# Substitutions in a minibinder against a MoaD/ThiS family protein

The target was a MoaD/ThiS family protein from Eubacteriales, and the binder was a 68-residue minibinder.

Target sequence: MALIRFLAPFNKITKVDSLQLDVKSIREMAGELVNIFGKEMDVILNKEGELSPGIVILVNRRNAHTLKGADTVLQEDSEVIIVPYIYGG

Starting binder sequence: SSDEEFAKAVLVIYDNAEKRSSAETVVREIKKFPGFSKKEREQLKYPLKVIYESFGLDFEEVKKLFDQ

The two are predicted to dock like this:
């Protein structure tokens, strides 16, 4: 199972700092988080089904935006950190 | 790319917060991170806040050092 780590504000929605999920991609993870925690978690993908530019997803310490985005593959021992990312200016 | 280097800087903050490094250590490491402009270093302040608060650490202390 992949280990999903939450930072603020997401850990206030989930009420946990981490969760293990049996998901095979970031897209599948995003859908399952909405299934579990509701529409407040519906911010990871945009309307086109791509990673939101306002979120940094770190898969095994790599930025998913530089991998395959929402289609980045998750493995059993994958670590995923979800970070809200806001550009200044 | 700048996205990859930003992710590396966020991980520096995350790792140090998890192991409860001193605020001085964290600020020194993020201010020395290569490839960042002054503006890009200021953009790390929000991830710093989010991560510190997520680990129950005092963001105001580290913010004072960062703003120096």
């Amino acid at each position: 199972m992949a280990l999903i780590r939450f930072l603020a504000p997401f850990n206030k929605i989930t009420k946990v700092d981490s969760l293990q999920l049996d998901v095979k991609s970031i897209r599948e993870m995003a859908g399952e988080l909405v299934n579990i925690f509701g529409k407040e978690m519906d911010v990871i993908l945009n309307k086109e089904g791509e990673l939101s530019p306002g979120i940094v997803i770190l898969v095994n310490r790599r930025n998913a935006h530089t991998l395959k985005g929402a289609d980045t593959v998750l493995q059993e021992d994958s670590e995923v950190i979800i970070v809200p990312y806001i550009y200044g200016g | 790319s700048s996205d990859e280097e930003f992710a590396k800087a966020v991980l520096v903050i995350y790792d140090n917060a998890e192991k409860r490094s001193s605020a001085e250590t964290v600020v020194r490491e993020i201010k020395k991170f290569p490839g960042f402009s002054k503006k890009e270093r200021e953009q790390l302040k929000y991830p710093l806040k989010v991560i510190y608060e997520s680990f129950g650490l005092d963001f105001e202390e580290v913010k004072k050092l960062f703003d120096q």

The site on the target combined a nonpolar surface (Leu7, Val56, Leu58, Ile81, Val83, Pro84), a polar stretch from Arg61 to Thr66, and a loop carrying Tyr85, Ile86 and Tyr87. The binder faced it with helices 1 and 3. All structures and outcomes here were computed, so they are plausible predictions that have not been checked by measurement.

## Step 1: glutamate 4 to lysine, tyrosine 46 to tryptophan

This pair was predicted to be strongly deleterious. On helix 1, Glu4 had formed a salt bridge with target Arg62 and a hydrogen bond with target Thr66. On helix 3, Tyr46 had rested against target Pro84 and Ile86. The variant could not be placed reliably, so repulsion between lysine and arginine is only a possible cause.

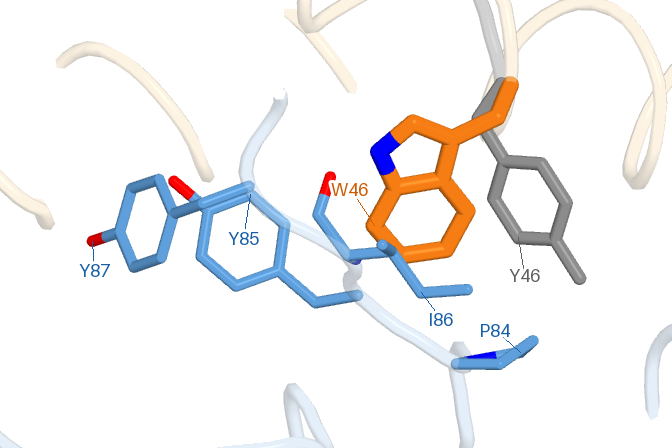
Tyrosine 46 to tryptophan, overlaid on the earlier pose, with the old side chain gray, the new one orange, and target Pro84, Tyr85, Ile86 and Tyr87 blue. Throughout, dashed lines are the polar contacts of just the one model drawn; the text counts only contacts that most of the models share.

## Step 2: glutamine 43 to glutamate, serine 54 to phenylalanine

The variant underperformed the starting design in silico. On helix 3, Gln43 had only grazed target Tyr85 and Tyr87, while Ser54 had touched target Leu7 and hydrogen-bonded to the backbone of target Ala8. Phenylalanine cannot make that bond and needs much more room, though the new arrangement was uncertain.

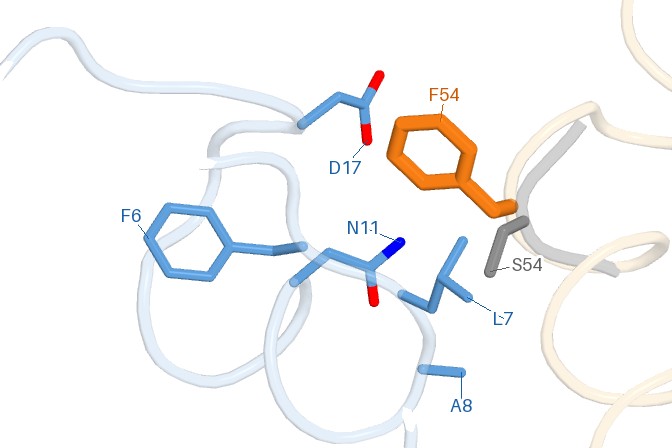
Serine 54 to phenylalanine, overlaid on the earlier pose near target Leu7, Ala8 and Asn11.

## Step 3: aspartate 15 to tryptophan, lysine 39 to threonine

The predicted effect was negative. Asp15 on helix 1 had formed a salt bridge with target Arg61, whereas Lys39 on helix 3 had no lasting contact. No dependable complex emerged, but exchanging the paired charge for a bulky neutral ring seemed the likelier cost.

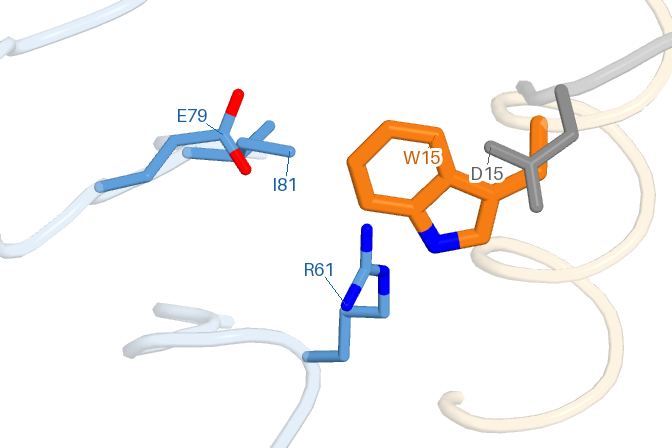
Aspartate 15 to tryptophan, with target Arg61, Glu79 and Ile81.

## Step 4: aspartate 15 to asparagine, isoleucine 51 to threonine

The modelled interaction became much weaker. Asparagine kept the shape of Asp15 but lacked the charge that complemented target Arg61. Threonine added polarity on helix 3, where Ile51 had brushed target Leu7. The binder's placement was unresolved, and either substitution could have contributed.

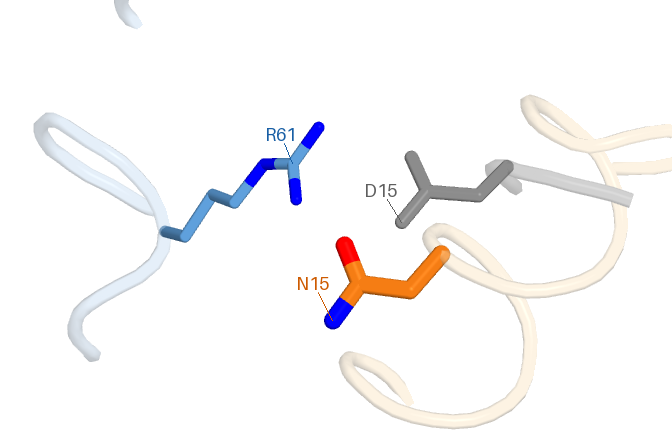
Aspartate 15 to asparagine, with target Arg61.

## Step 5: valine 10 to leucine, aspartate 15 to asparagine

These substitutions had a strongly negative predicted effect. Val10 on helix 1 had lightly touched target Leu58 and Val83. Leucine suits such nonpolar neighbors in principle, but it arrived with the loss of the charge facing target Arg61, and no trustworthy pose showed whether it fitted.

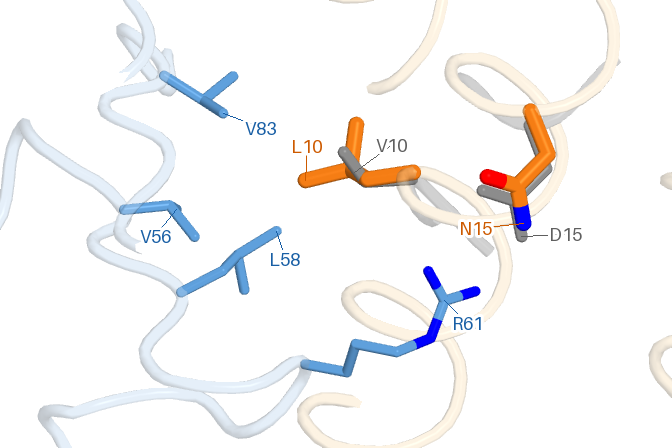
Valine 10 to leucine and aspartate 15 to asparagine, overlaid on the earlier pose near target Val56, Leu58, Arg61 and Val83.

## Step 6: aspartate 15 to asparagine, lysine 39 to arginine

This combination was predicted to be deleterious, and its contacts could not be assigned. Arginine preserved the charge at a position with no steady partner. Asn15 had now underperformed alongside three different substitutions, which suggested that the salt bridge to target Arg61 mattered.

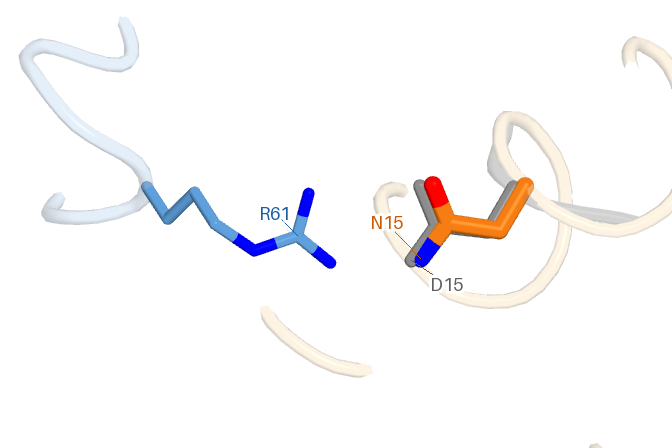
Aspartate 15 to asparagine, overlaid on the earlier pose beside target Arg61.

## Step 7: glutamate 4 to isoleucine, tyrosine 46 to isoleucine

In silico, the variant underperformed by a wide margin. Isoleucine could not reproduce the polar bonds from Glu4 to target Arg62 and Thr66. At binder position 46, it replaced a flat ring beside target Pro84 and Ile86 with a branched chain. No reliable geometry separated these effects.

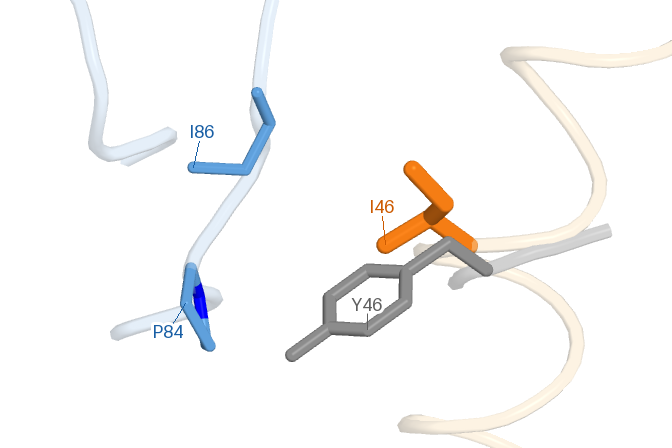
Tyrosine 46 to isoleucine, with target Pro84 and Ile86.

## Step 8: tyrosine 46 to isoleucine, isoleucine 51 to leucine

The modelled interaction weakened sharply, leaving no credible pose. Both new side chains were nonpolar, seemingly compatible with target Pro84 and Ile86 beside the first and target Leu7 beside the second. The earlier contacts did not explain so large a loss.

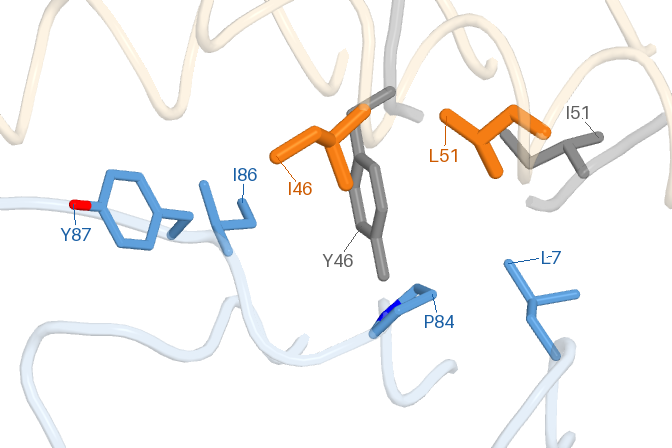
Tyrosine 46 to isoleucine and isoleucine 51 to leucine, with target Leu7, Pro84, Ile86 and Tyr87.

## Step 9: tyrosine 46 to phenylalanine, isoleucine 51 to phenylalanine

The two phenylalanines were predicted to be highly deleterious. Phe46 retained the ring that had met target Pro84 and Ile86, while Phe51 added bulk where isoleucine had skimmed target Leu7. Altered packing around helix 3 was conceivable, but the complex was too uncertain to confirm it.

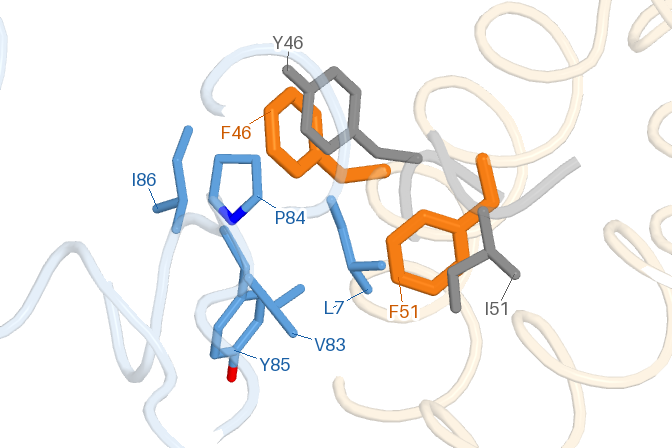
Tyrosine 46 and isoleucine 51 each to phenylalanine, with target Leu7, Val83, Pro84 and Ile86.

## Step 10: glutamate 4 to arginine, tyrosine 46 to tryptophan

The predicted effect was large and negative. As in step 1, a positive side chain replaced the acidic partner of target Arg62, and a larger ring replaced the tyrosine beside target Pro84. Charge repulsion was again plausible, although the binder found no well-defined position.

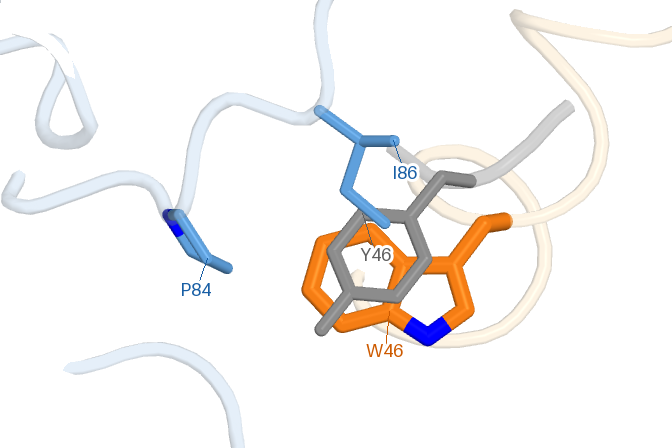
Tyrosine 46 to tryptophan, with target Pro84 and Ile86.

## Step 11: tyrosine 14 to alanine, valine 50 to glycine

This variant greatly underperformed in silico and could not be positioned with confidence. Tyr14 on helix 1 had covered target Leu7 and Ile81, and Val50 on helix 3 had met target Ala8 and Pro84. Shortening both probably removed nonpolar packing, and glycine may also have loosened the helix.

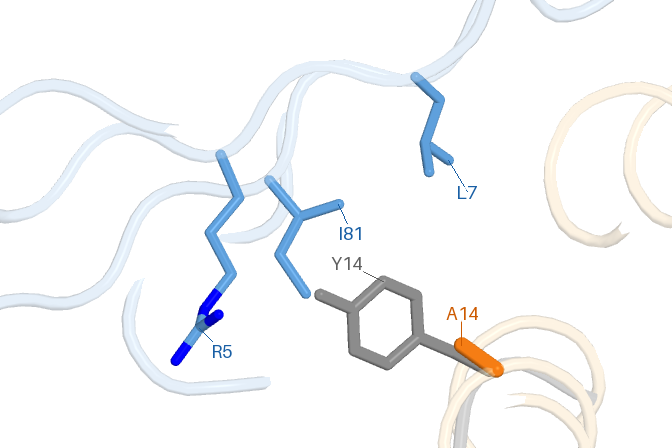
Tyrosine 14 to alanine, overlaid on the earlier pose near target Arg5, Leu7 and Ile81.

## Step 12: glutamate 4 to arginine, serine 54 to glutamine

The modelled interaction grew far weaker, so the starting design remained the best design so far. Arg4 reversed the charge facing target Arg62, and glutamine may have been too long to reproduce serine's hydrogen bond to the backbone of target Ala8. No dependable pose supported either explanation.

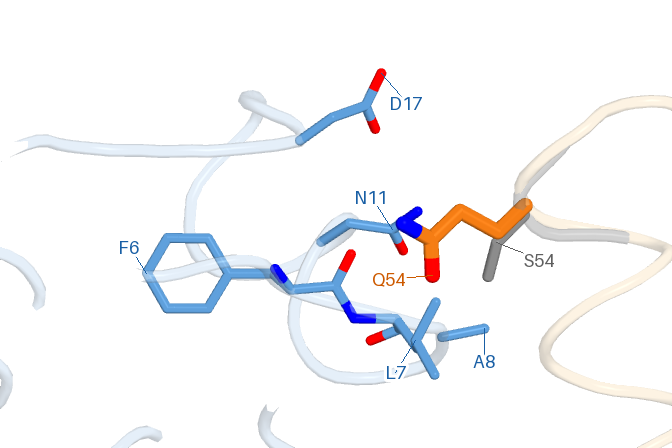
Serine 54 to glutamine, overlaid on the earlier pose near target Leu7, Ala8 and Asn11.

## Step 13: glutamine 43 to asparagine, proline 47 to alanine

This pair was predicted to be strongly beneficial, and both substitutions were carried forward. Where Gln43 had grazed the target's loop, the shorter Asn43 lay against target Tyr85 and hydrogen-bonded to the backbone of target Ile86. Pro47 had made no steady contact, and Ala47 only brushed target Val83.

Proline lacks the backbone amide hydrogen used in helical bonding, so alanine may have steadied helix 3. The gain could have come from that, from the asparagine's contacts, or from both.

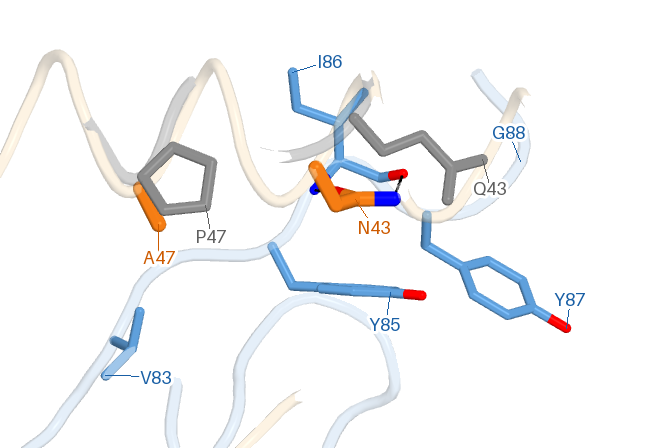
Glutamine 43 to asparagine and proline 47 to alanine, with target Val83, Tyr85, Ile86 and Tyr87.

## Step 14: aspartate 3 to glutamate, valine 50 to asparagine

Against the new best design so far, the predicted effect was negative. On helix 1, Asp3 had made a backbone hydrogen bond to target Asn63, whereas Glu3 touched and hydrogen-bonded to target His65. Asn50 kept valine's contact with target Ala8 but traded packing against target Pro84 for a bond to its backbone.

Binder Phe6 and Tyr46 gained packing, but Glu4 lost its salt bridge, Asn43 its hydrogen bond, and Ile51 its contact with target Leu7. Those losses may have outweighed the gains.

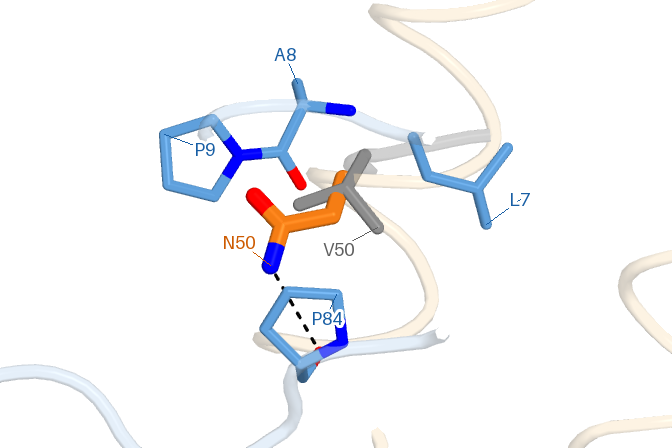
Valine 50 to asparagine, with target Leu7, Ala8, Pro9 and Pro84.

## Step 15: aspartate 3 to methionine, lysine 39 to leucine

The variant underperformed in silico. Met3 lay against target Pro53, Val56, His65 and Tyr85, and its backbone bonded to target Tyr85 instead of Asn63. Leu39 brushed target Ile86, where lysine had by now skimmed target Tyr87 and Gly88.

Despite new contacts from binder Ser2, Glu4 and Phe6, Glu4 lost its bonds to target Arg62 and Thr66, and Val50 left target Pro84. Accommodating methionine may have displaced more useful interactions.

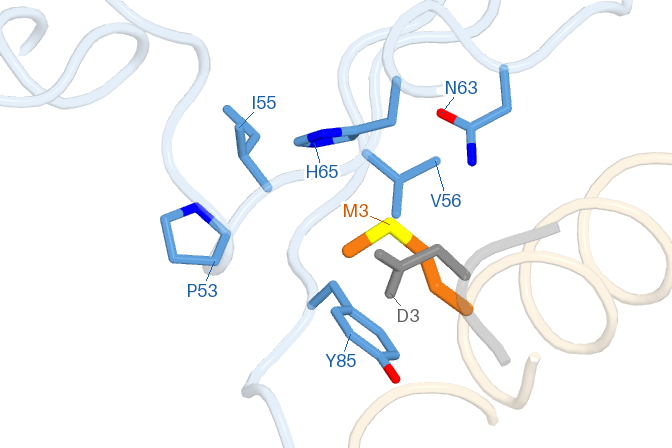
Aspartate 3 to methionine, with the old binder overlaid on the new pose near target Pro53, Val56, His65 and Tyr85.

## Step 16: aspartate 3 to alanine, aspartate 15 to glutamate

These substitutions were predicted to be severely deleterious, and the complex was poorly defined. Alanine could in principle keep the backbone bond to target Asn63, but it removed an acid that may have stabilized the start of helix 1. Glutamate kept the charge facing target Arg61, though its extra length may have spoiled the pairing.

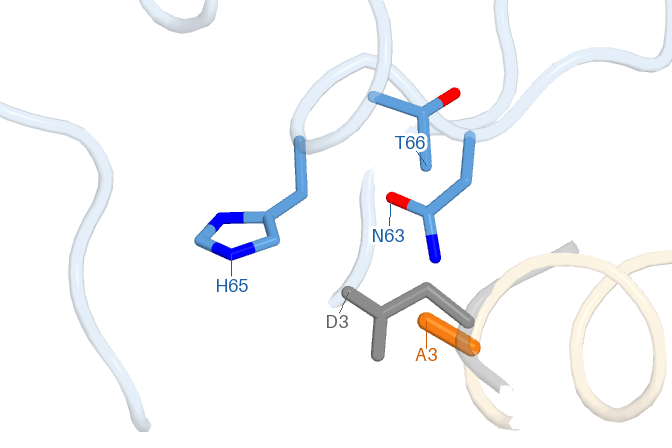
Aspartate 3 to alanine, overlaid on the earlier pose near target Asn63, His65 and Thr66.

## Step 17: tyrosine 14 to leucine, aspartate 15 to glutamate

The modelled interaction weakened greatly, with no reliable placement. In the best design so far, Tyr14 spanned target Arg5, Leu7 and Ile81, a surface that leucine was probably too small to cover. Glu15 again lengthened the partner of target Arg61, so neither substitution could be blamed alone.

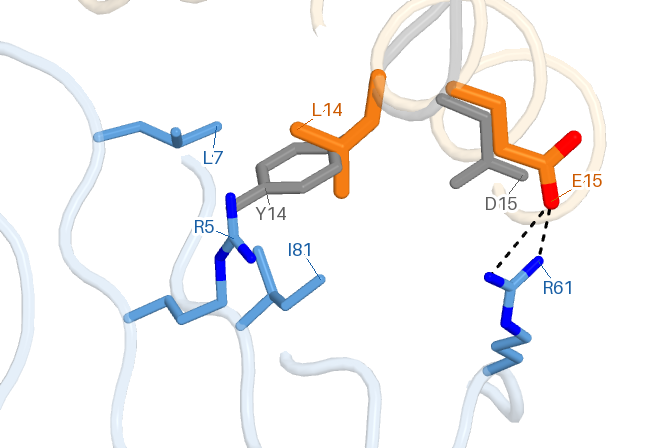
Tyrosine 14 to leucine and aspartate 15 to glutamate, with target Arg5, Leu7, Arg61 and Ile81.

## Step 18: aspartate 3 to phenylalanine, glutamate 4 to methionine

The predicted effect was strongly negative. Two acids facing target Arg62, Asn63 and Thr66 became nonpolar, and methionine could not sustain the salt bridge of Glu4. The new contacts were unresolved, but a mismatch with this polar stretch seemed likely.

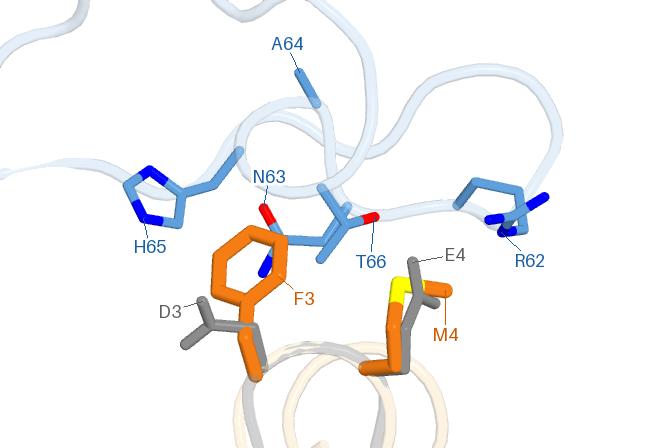
Aspartate 3 to phenylalanine and glutamate 4 to methionine, overlaid on the earlier pose near target Arg62, Asn63, His65 and Thr66.

## Step 19: tyrosine 46 to glycine, lysine 49 to arginine

The variant outperformed the best design so far in silico, and both substitutions were kept. Gly46 gave up tyrosine's packing against target Pro84 and Ile86 and only grazed target Tyr85. Also on helix 3, Arg49 lightly touched target Tyr87, whereas lysine had had no steady partner.

Binder Phe6 gained contact with target Val56, while Asn43 lost its bond to target Ile86 and Ile51 left target Leu7. These contacts did not readily explain the gain, though removing the ring may have let the binder settle differently.

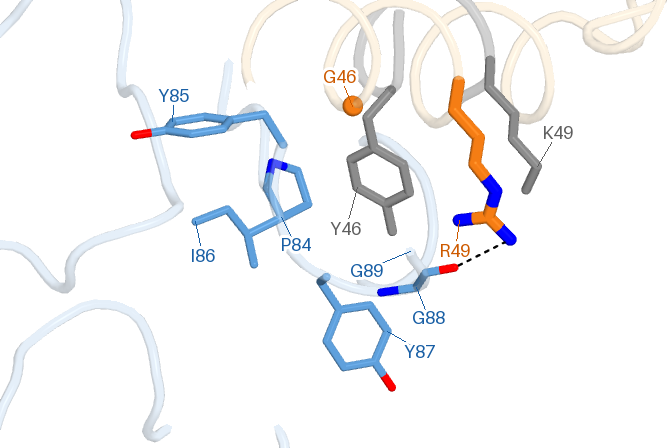
Tyrosine 46 to glycine and lysine 49 to arginine, with target Pro84, Tyr85, Ile86 and Tyr87.

## The final design

The design from step 19 was the best overall and far outperformed the start in silico. It carried glutamine 43 to asparagine, tyrosine 46 to glycine, proline 47 to alanine and lysine 49 to arginine, all on helix 3, and its interface was predicted with confidence.

Final binder sequence: SSDEEFAKAVLVIYDNAEKRSSAETVVREIKKFPGFSKKERENLKGALRVIYESFGLDFEEVKKLFDQ

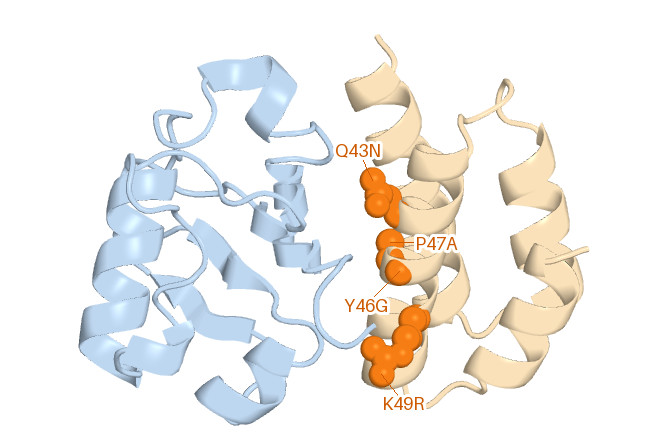
The final complex, with the target pale blue, the binder pale orange, and side chains that differ from the start as orange spheres.

## What this target wants from a binder

On helix 1, the predictions favored acids facing the target's polar stretch: Asp3 at target Asn63 and His65, Glu4 at target Arg62 and Thr66, and Asp15 at target Arg61. Aromatic and aliphatic side chains supplied the packing, with Phe6 on target Val56 and Tyr85, Val10 on target Val83, Leu11 on target Leu58 and Arg61, and Tyr14 on target Leu7 and Ile81.

On helix 3, they favored the short amide of Asn43 against target Tyr85 together with helix-friendly Ala47, nonpolar Val50 and Ile51 against target Pro84 and Val83, and small, polar Ser54 at the backbone of target Ala8. Binder position 46 did not need a ring, although glycine was tried only with Arg49 and after step 13, and the larger replacements only before it.

The predictions argued against neutralizing or reversing the helix 1 acids, lengthening Asp15, shrinking Tyr14, enlarging Ser54, or replacing Val50 or Ile51. New contacts were not favored when the Glu4 salt bridge was lost along the way. Every substitution came in a pair, so these preferences for individual positions remain inferences.